Fitting a minibinder to a strand edge and helix face of inositol-phosphate phosphatase

A tryptophan stands out from the small helical side chains at this site on inositol-phosphate phosphatase, close to the edge of a β-strand. The run began with a 66-residue minibinder aimed at that surface. Every structure and binding outcome here was computed, and none was tested by experiment.

Target sequence: MASASAGLRGPRFDPPEAAAVYGIGAWRNGRRIKCSRTQTIEDSVLATGFPFRDFSFAGQYMPMLDDGIKRARGVRRMGAAALDLSWTACGRYDGYWEMGLAPWDVAAGTLILREAGGTCTDMHKLDPWPIGGRVVAGNHAIERALHDMIAPHLAKPG

Starting binder: MSRRRVRIIELDGYKAKIARDDNGVAVVIYSPDNDDEIWAAAALDGDFSPEEIEELIRRVAELLRQ

Predicted complex (target, then binder):
């Protein structure tokens, strides 16, 4: 199995490539990947991003970030949902959450993470795909823990 | 300003959606029978030509063995 465009890559190509096929698995740069087995937020490196597209989320988001910074081993921001989800899928991050994303920002990353043994869900748990752009992701333990961390800060849906 | 560009193509009998913006490219390949089912996906960080994206789609379709 080879990464796409491997023979055409020049010095300007530096980012990781991730791919997944339903029921077969997930890969990054041609290598099989699995999400981490970390069990608690306290042991976790988390990724997140501020919802700058819609500041109405700020009242919900800022307390979530405060909790994450105080509890996790680290909180990172790389600026792209697909990249953050790919790093979660290969275990470089243990979990990820973000609000205000478009559906295409997360569609590819969701399959990649699920095929790596993780999960990616809606913050309100109303839809099995996080098409509303309010995403919680990680291995199954960290995804559950993230839901618990953020739930007190969520506004009711609707 | 920043625009999401979404393109739908058919390749080897599969329908694929290609979404490009300032953050990179996402490719999603759907079930031929149901546009709500995702069978394959790829995420690219960087600027890729249309030809490179189509080659990616072909390689992912080969993994589907269809």
């Amino acid at each position: 199995m080879a990464s796409a465009s491997a023979g055409l890559r020049g010095p300007r190509f530096d980012p990781p490539e991730a791919a997944a096929v339903y029921g077969i698995g997930a890969w990054r740069n041609g290598r099989r990947i699995k999400c981490s087995r970390t069990q608690t937020i306290e042991d976790s490196v988390l990724a997140t991003g501020f919802p700058f597209r819609d500041f109405s989320f700020a009242g919900q988001y800022m307390p979530m970030l405060d909790d994450g910074i105080k509890r996790a081993r680290g909180v990172r921001r790389m600026g792209a949902a697909a990249l953050d989800l790919s790093w979660t899928a290969c275990g470089r991050y243990d979990g990820y959450w973000e609000m205000g994303l478009a559906p295409w920002d997360v569609a590819a990353g969701t399959l990649i993470l699920r095929e790596a043994g993780g999960t990616c869900t809606d913050m309100h748990k109303l839809d099995p795909w996080p098409i509303g752009g309010r995403v919680v992701a990680g291995n199954h333990a960290i995804e559950r823990a993230l839901h618990d961390m953020i739930a007190p800060h969520l506004a009711k849906p609707g | 300003m920043s625009r999401r560009r979404v393109r739908i193509i058919e390749l080897d009998g599969y329908k694929a959606k290609i979404a490009r913006d300032d953050n990179g490219v996402a490719v999603v390949i759907y079930s031929p029978d149901n546009d709500d089912e995702i069978w394959a996906a790829a995420a690219l960080d960087g600027d890729f030509s249309p030809e490179e994206i189509e080659e990616l789609i072909r390689r992912v379709a080969e993994l589907l063995r269809q």

In the starting model, the binder's fourth strand paired with the target's edge, with W39, A41 and A43 making backbone hydrogen bonds to target Y22, A20 and A18. Binder A19 lay against the tryptophan, target W104, and the binder's helix reached target F13 and V21. Each variant was compared with its parent, the best design up to that point.

The A41V variant was predicted to bind less strongly than the parent. Alanine had paired with target A20 while its methyl group rested on target A108 and L111. With valine there was no reliable docking, which suggests that a branched side chain crowded the target helix.

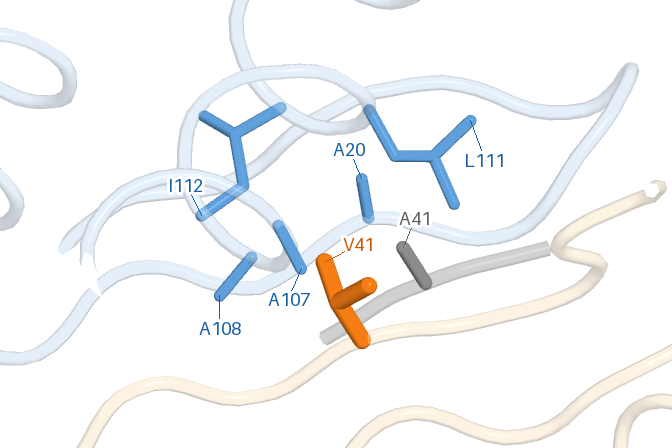
A41V beside target A20, A108 and L111, with the old side chain gray, the new one orange and target residues blue. Throughout, dashed lines are the polar contacts of just the one model drawn; some don't hold up in repeat predictions, and the text doesn't count them.

The D21L/D45S/V60E variant was a weaker predicted binder. Loop residue D45 and helix residue V60 had only grazed target P16 and V21, respectively, and D21, on the second strand, had sat near the like charge of target D105. Removing that repulsion might have helped, but the complex could not be placed with confidence, and no single substitution can be blamed.

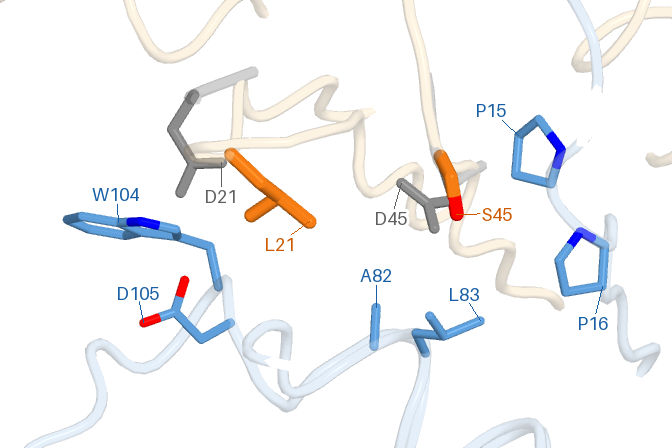
D21L and D45S laid onto the parent's pose, near target P16, W104 and D105.

Once A41I was introduced, the modelled binding weakened. The alanine's fit against target A108 and L111 gave way to an uncertain pose. Isoleucine branches next to the backbone as valine does, and presumably met the same shortage of room.

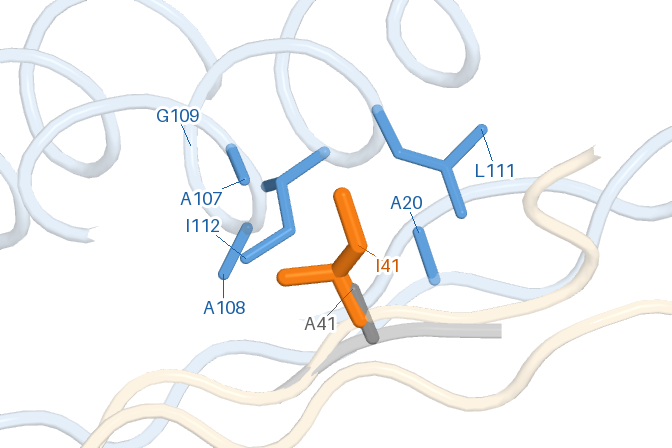
A41I laid onto the parent's pose, near target A20, A108 and L111.

For A26Y, the predicted change in binding was essentially nil, and the parent was kept. This third-strand alanine had brushed target W104 and A108. The tyrosine variant had no dependable pose, so the tie is weak evidence that a ring fits here.

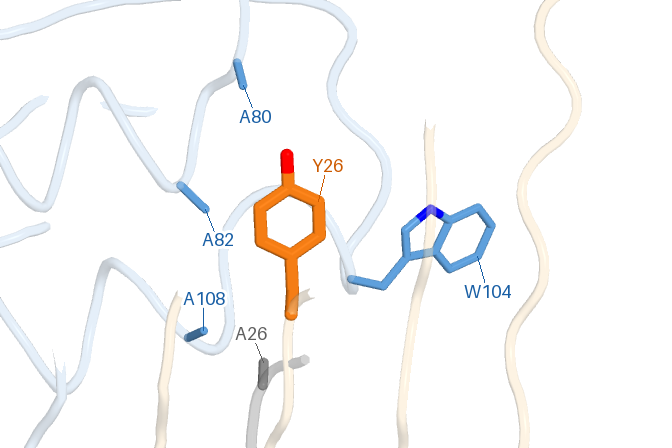
A26Y with target A82, W104 and A108.

With A40K, computed binding came out weaker than the parent's. A40, on the pairing strand, had packed against target V21, and the lysine variant found no convincing placement. A long, charged side chain is plausibly a poor partner for that nonpolar contact.

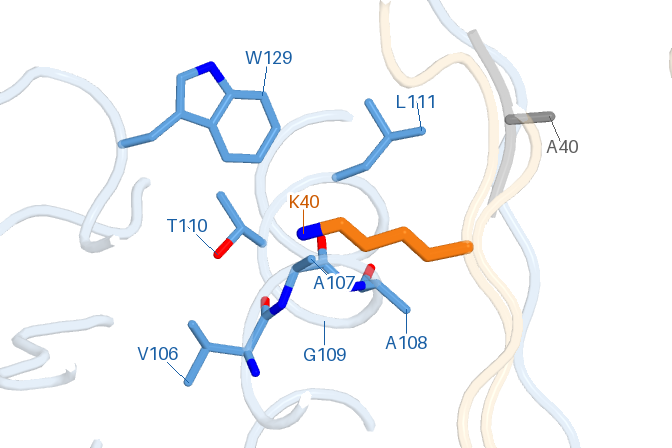
A40K laid onto the parent's pose, near target A107, A108 and L111.

The R59N variant was predicted to bind about as strongly as the parent and was not adopted. On the binder's helix, arginine had skimmed target A6, whereas asparagine lay against target G7. Binder V6 and V28 gained contacts with target W104 and A107, while A40 and L64 lost target V21, an apparently even trade.

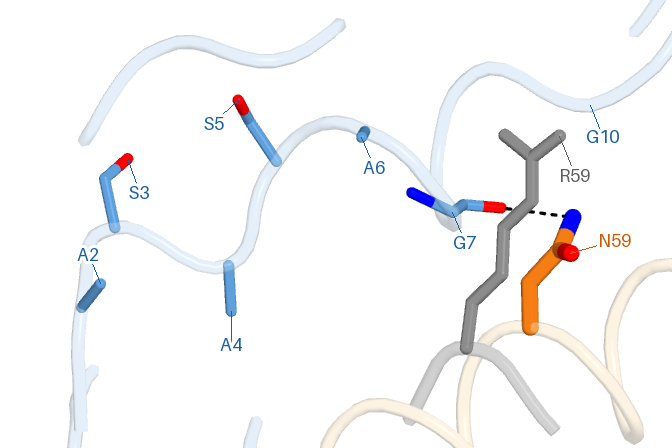
R59N near target A6 and G7.

The A41L variant was expected to be a weaker binder than the parent. Leucine branches farther from the backbone, yet it too left the docking unresolved where alanine had sat on target A108 and L111. Size, more than branch position, seemed to be the trouble.

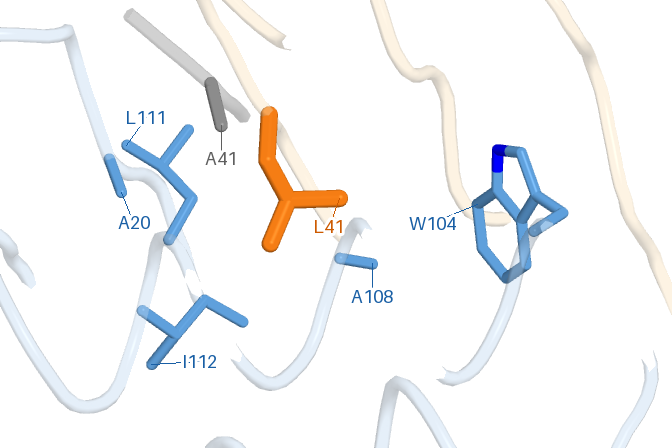
A41L facing target A20, A108 and L111.

Once A43I was introduced, the predicted binding became far tighter, and this variant became the parent. Alanine had offered only a backbone hydrogen bond to target A18. Isoleucine kept it, extended the pairing to target E17, and packed against target A18, A82 and I112. It evidently filled a hydrophobic space that a methyl group left empty, and its branched shape suits a strand. Binder V6 and V28 also picked up target W104 and A107.

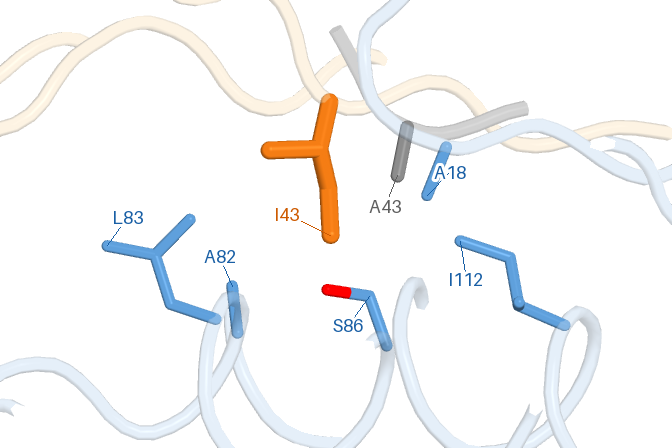
A43I among target A18, A82 and I112.

For A26L/A41E, the computed change was a large decrease in binding. A26 had lightly touched target A108, A41 had packed on A108 and L111, and the variant had no trustworthy pose. Burying a carboxylate against that nonpolar face is the likelier cause, although the leucine was not tested separately.

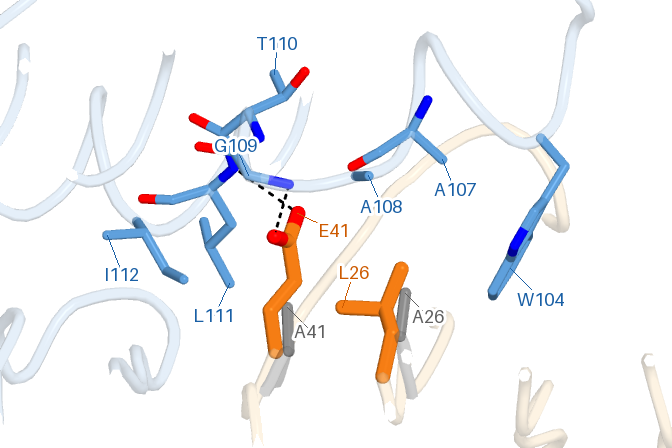
A41E and A26L near target W104, A108 and L111.

With R4Y/R59S, predicted binding came out stronger, and both substitutions were carried forward. Loop residue R4, initially salt-bridged to target D105, had no stable contact in this parent. Tyrosine packed on target A102 and W104 and hydrogen-bonded to D105, while serine kept the bond that R59 now made to the backbone of target R9. The new aromatic contact is the natural explanation, but the pair shares the credit.

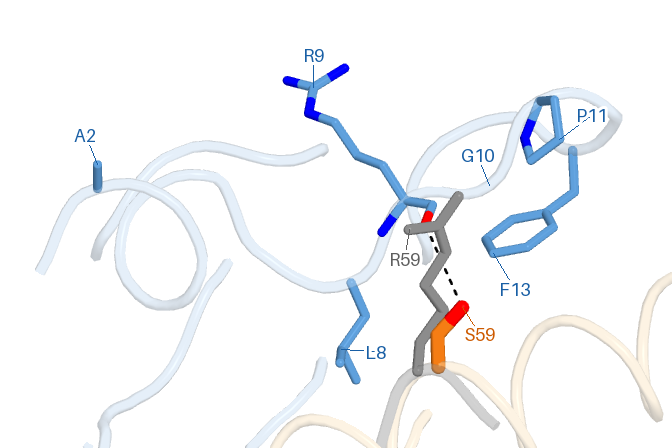
R59S beside target L8, R9 and F13.

The L63P variant was expected to bind less strongly. Near the end of the binder's helix, leucine had made glancing contacts with target S3, L8, V21 and I24. Proline held none, and binder E55 lost target F13. Lacking an amide hydrogen, proline may also have disturbed the helix.

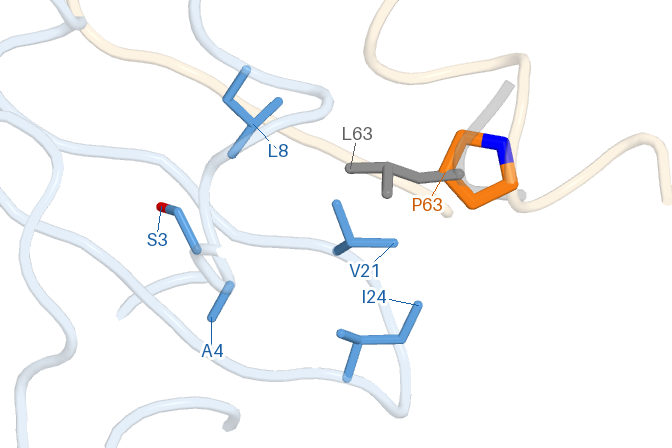
L63P near target S3, L8, V21 and I24.

The S59A/L64F variant was a weaker binder in the model. Alanine gave up the serine's hydrogen bond to the backbone of target R9, and phenylalanine packed on target V21 just as leucine had. The lost bond or the bulkier ring could have been responsible, and A41 regaining contact with target L111 did not compensate.

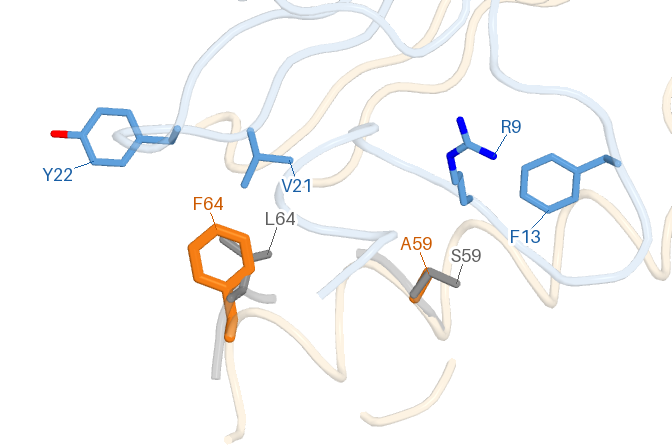
L64F and S59A with target R9, F13 and V21.

Once L44R was introduced, the binder was predicted to become far weaker. L44, on the pairing strand, had packed on target P16, and with arginine no credible complex emerged. The proline ring seems to need a nonpolar neighbour.

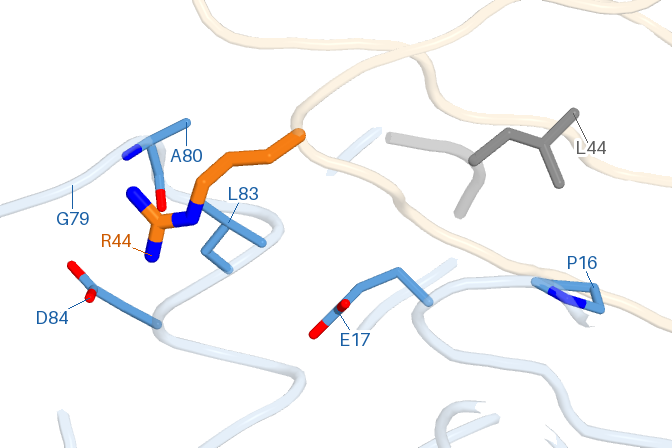
L44R laid onto the parent's pose, near target P16, E17 and L83.

For E55D, the predicted change was an increase in binding, making it the new parent. On the binder's helix, glutamate had touched target P11 and F13, and the shorter aspartate kept only F13. Binder S59 also reached F13, and D45 was no longer close to the like charge of target E17. These small adjustments do not clearly explain the gain.

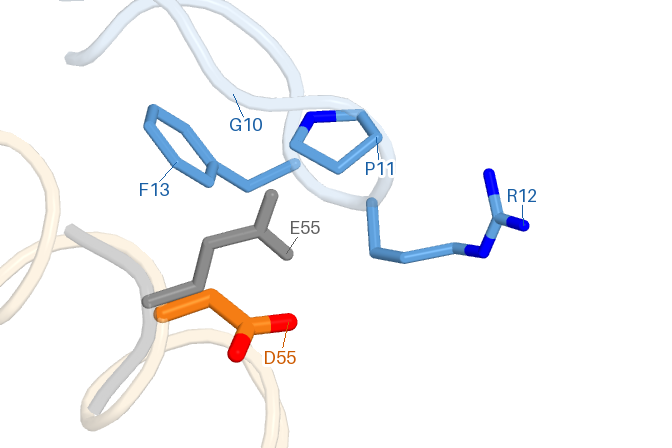
E55D beside target P11, R12 and F13.

With F48S/E52Y/A61V, modelled binding came out about equal to the parent's, which was retained. Loop residue F48 and helix residue E52 had packed on target F13. Their replacements did not, D55 lost F13 too, and position 61 made no lasting contact either way. That this cost so little suggests the F13 contacts were secondary.

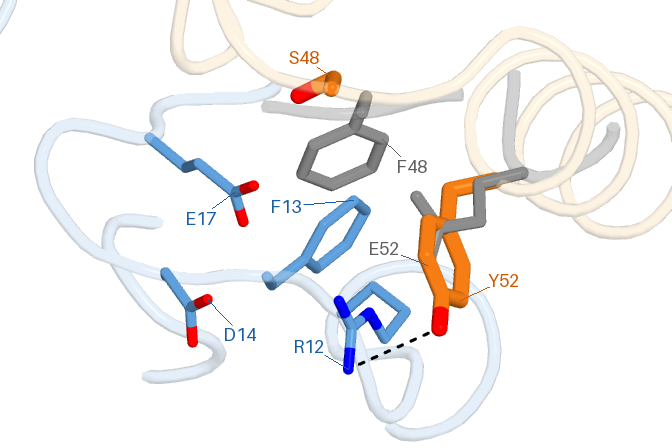
E52Y and F48S near target R12 and F13.

The D22K/V28L/W39L variant was predicted to bind more strongly, and all three substitutions were kept. On the third strand, valine had touched target A108, whereas the longer leucine spanned target W104, A107 and A108. L39 preserved the backbone bond to target Y22, and loop position 22 stayed out of the interface. Broader coverage of the target helix may have outweighed I38 losing target L111 and W129, though no variant isolated that effect.

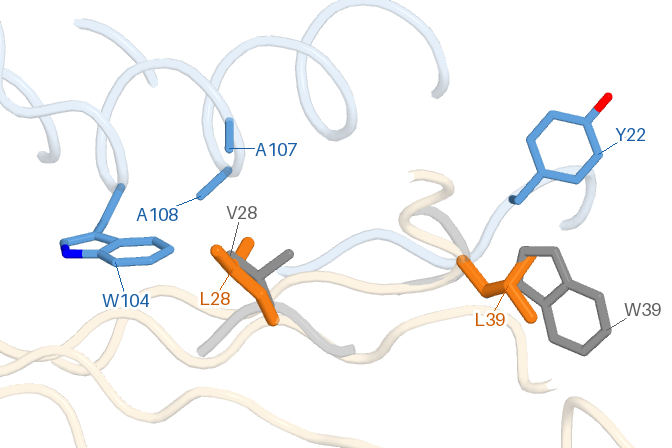
W39L and V28L with target Y22, W104, A107 and A108.

The L39F variant was a weaker predicted binder than the parent. Both side chains allowed the backbone bond to target Y22, so the local contacts do not explain the loss. Farther away, binder L56 traded target P16 for L8, and L63 lost target A4, hinting that the binder's helix had resettled.

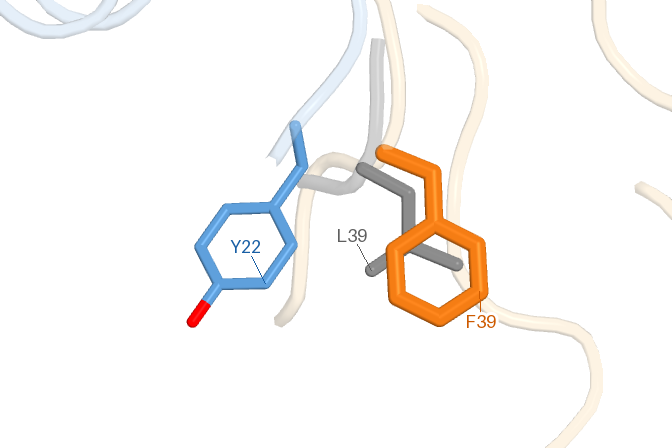
L39F beside target Y22.

Once I38L/A41M/S59W was introduced, the computed binding became far weaker. Each new side chain touched more of the target. Loop residue L38 packed on target A107 and L111, M41 spread from target A108 to A19, A20 and I112, and W59 reached target L8, V21 and W27. However, the pose shifted, and binder V6 and L28 lost target W104 and A107. The added bulk probably displaced the binder.

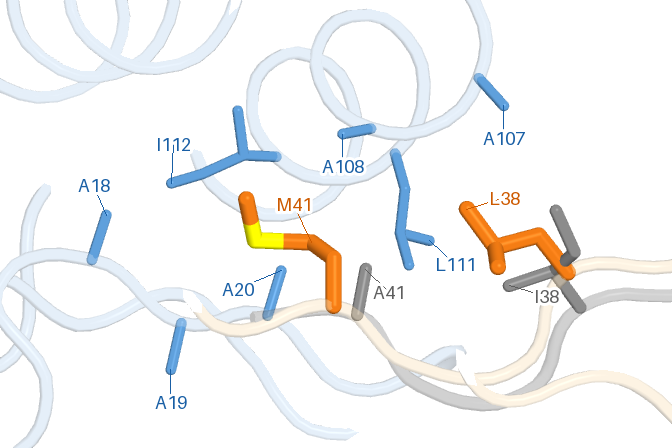
A41M and I38L among target A20, A107, A108, L111 and I112.

For A26I/A41M, the predicted change was a large drop in binding. I26 packed on target W104, which alanine had only brushed, and M41 kept its backbone bond while pressing on target A19, A20, A108, L111 and I112. Binder V6 again lost W104, and R3 lost target R53. Methionine was not tested alone, but the result fits the other enlargements at position 41.

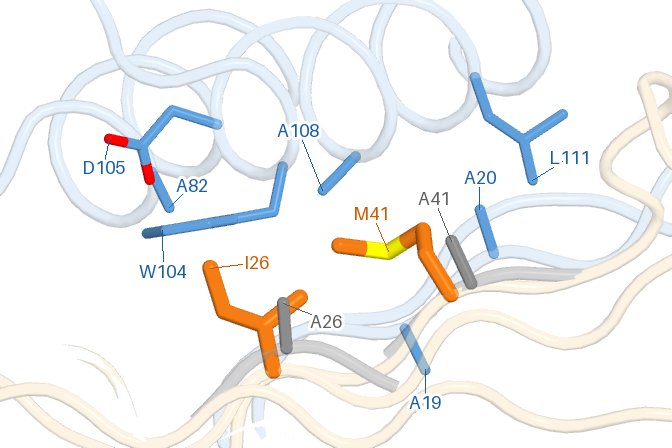
A41M and A26I with target A20, W104, A108 and L111.

The best design overall carried R4Y/D22K/V28L/W39L/A43I/E55D/R59S. It had a confidently modelled interface and was predicted to bind far better than the start.

Final binder: MSRYRVRIIELDGYKAKIARDKNGVAVLIYSPDNDDEILAAAILDGDFSPEEIEDLIRSVAELLRQ

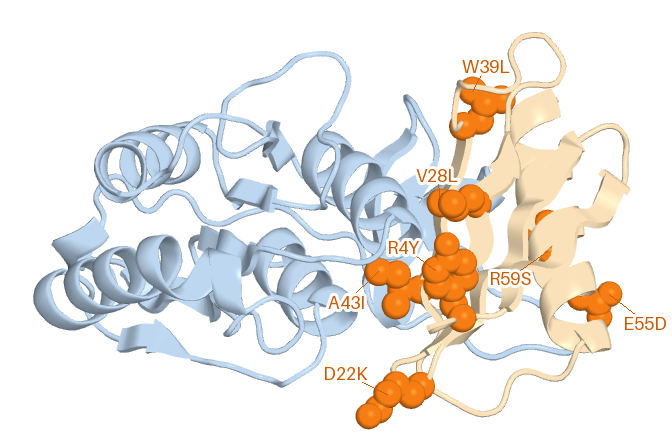
The final complex, with the target pale blue, the binder pale orange and the side chains that differ from the start as orange spheres.

The predictions favor a binder whose strand pairs with target E17, A18, A20 and Y22, with side chains sized to the space beneath it. Binder position 43 wants a branched hydrophobe such as isoleucine against target A82, A108 and I112. Position 41 wants alanine, since every variant with something larger there fared worse. Positions 40 and 44 do best staying nonpolar against target V21 and P16, and leucine is preferred to phenylalanine at 39.

Around target W104, the models favor a nonpolar cover of binder Y4, V6, A19 and L28. On the binder's helix, they favor aspartate at 55, which in the final model bridged to target R12, and leucine at 63 against target A4 and L8. The things to avoid are charge on the nonpolar contacts of the pairing strand, proline at 63, and bulk that adds contacts while pushing the binder out of position.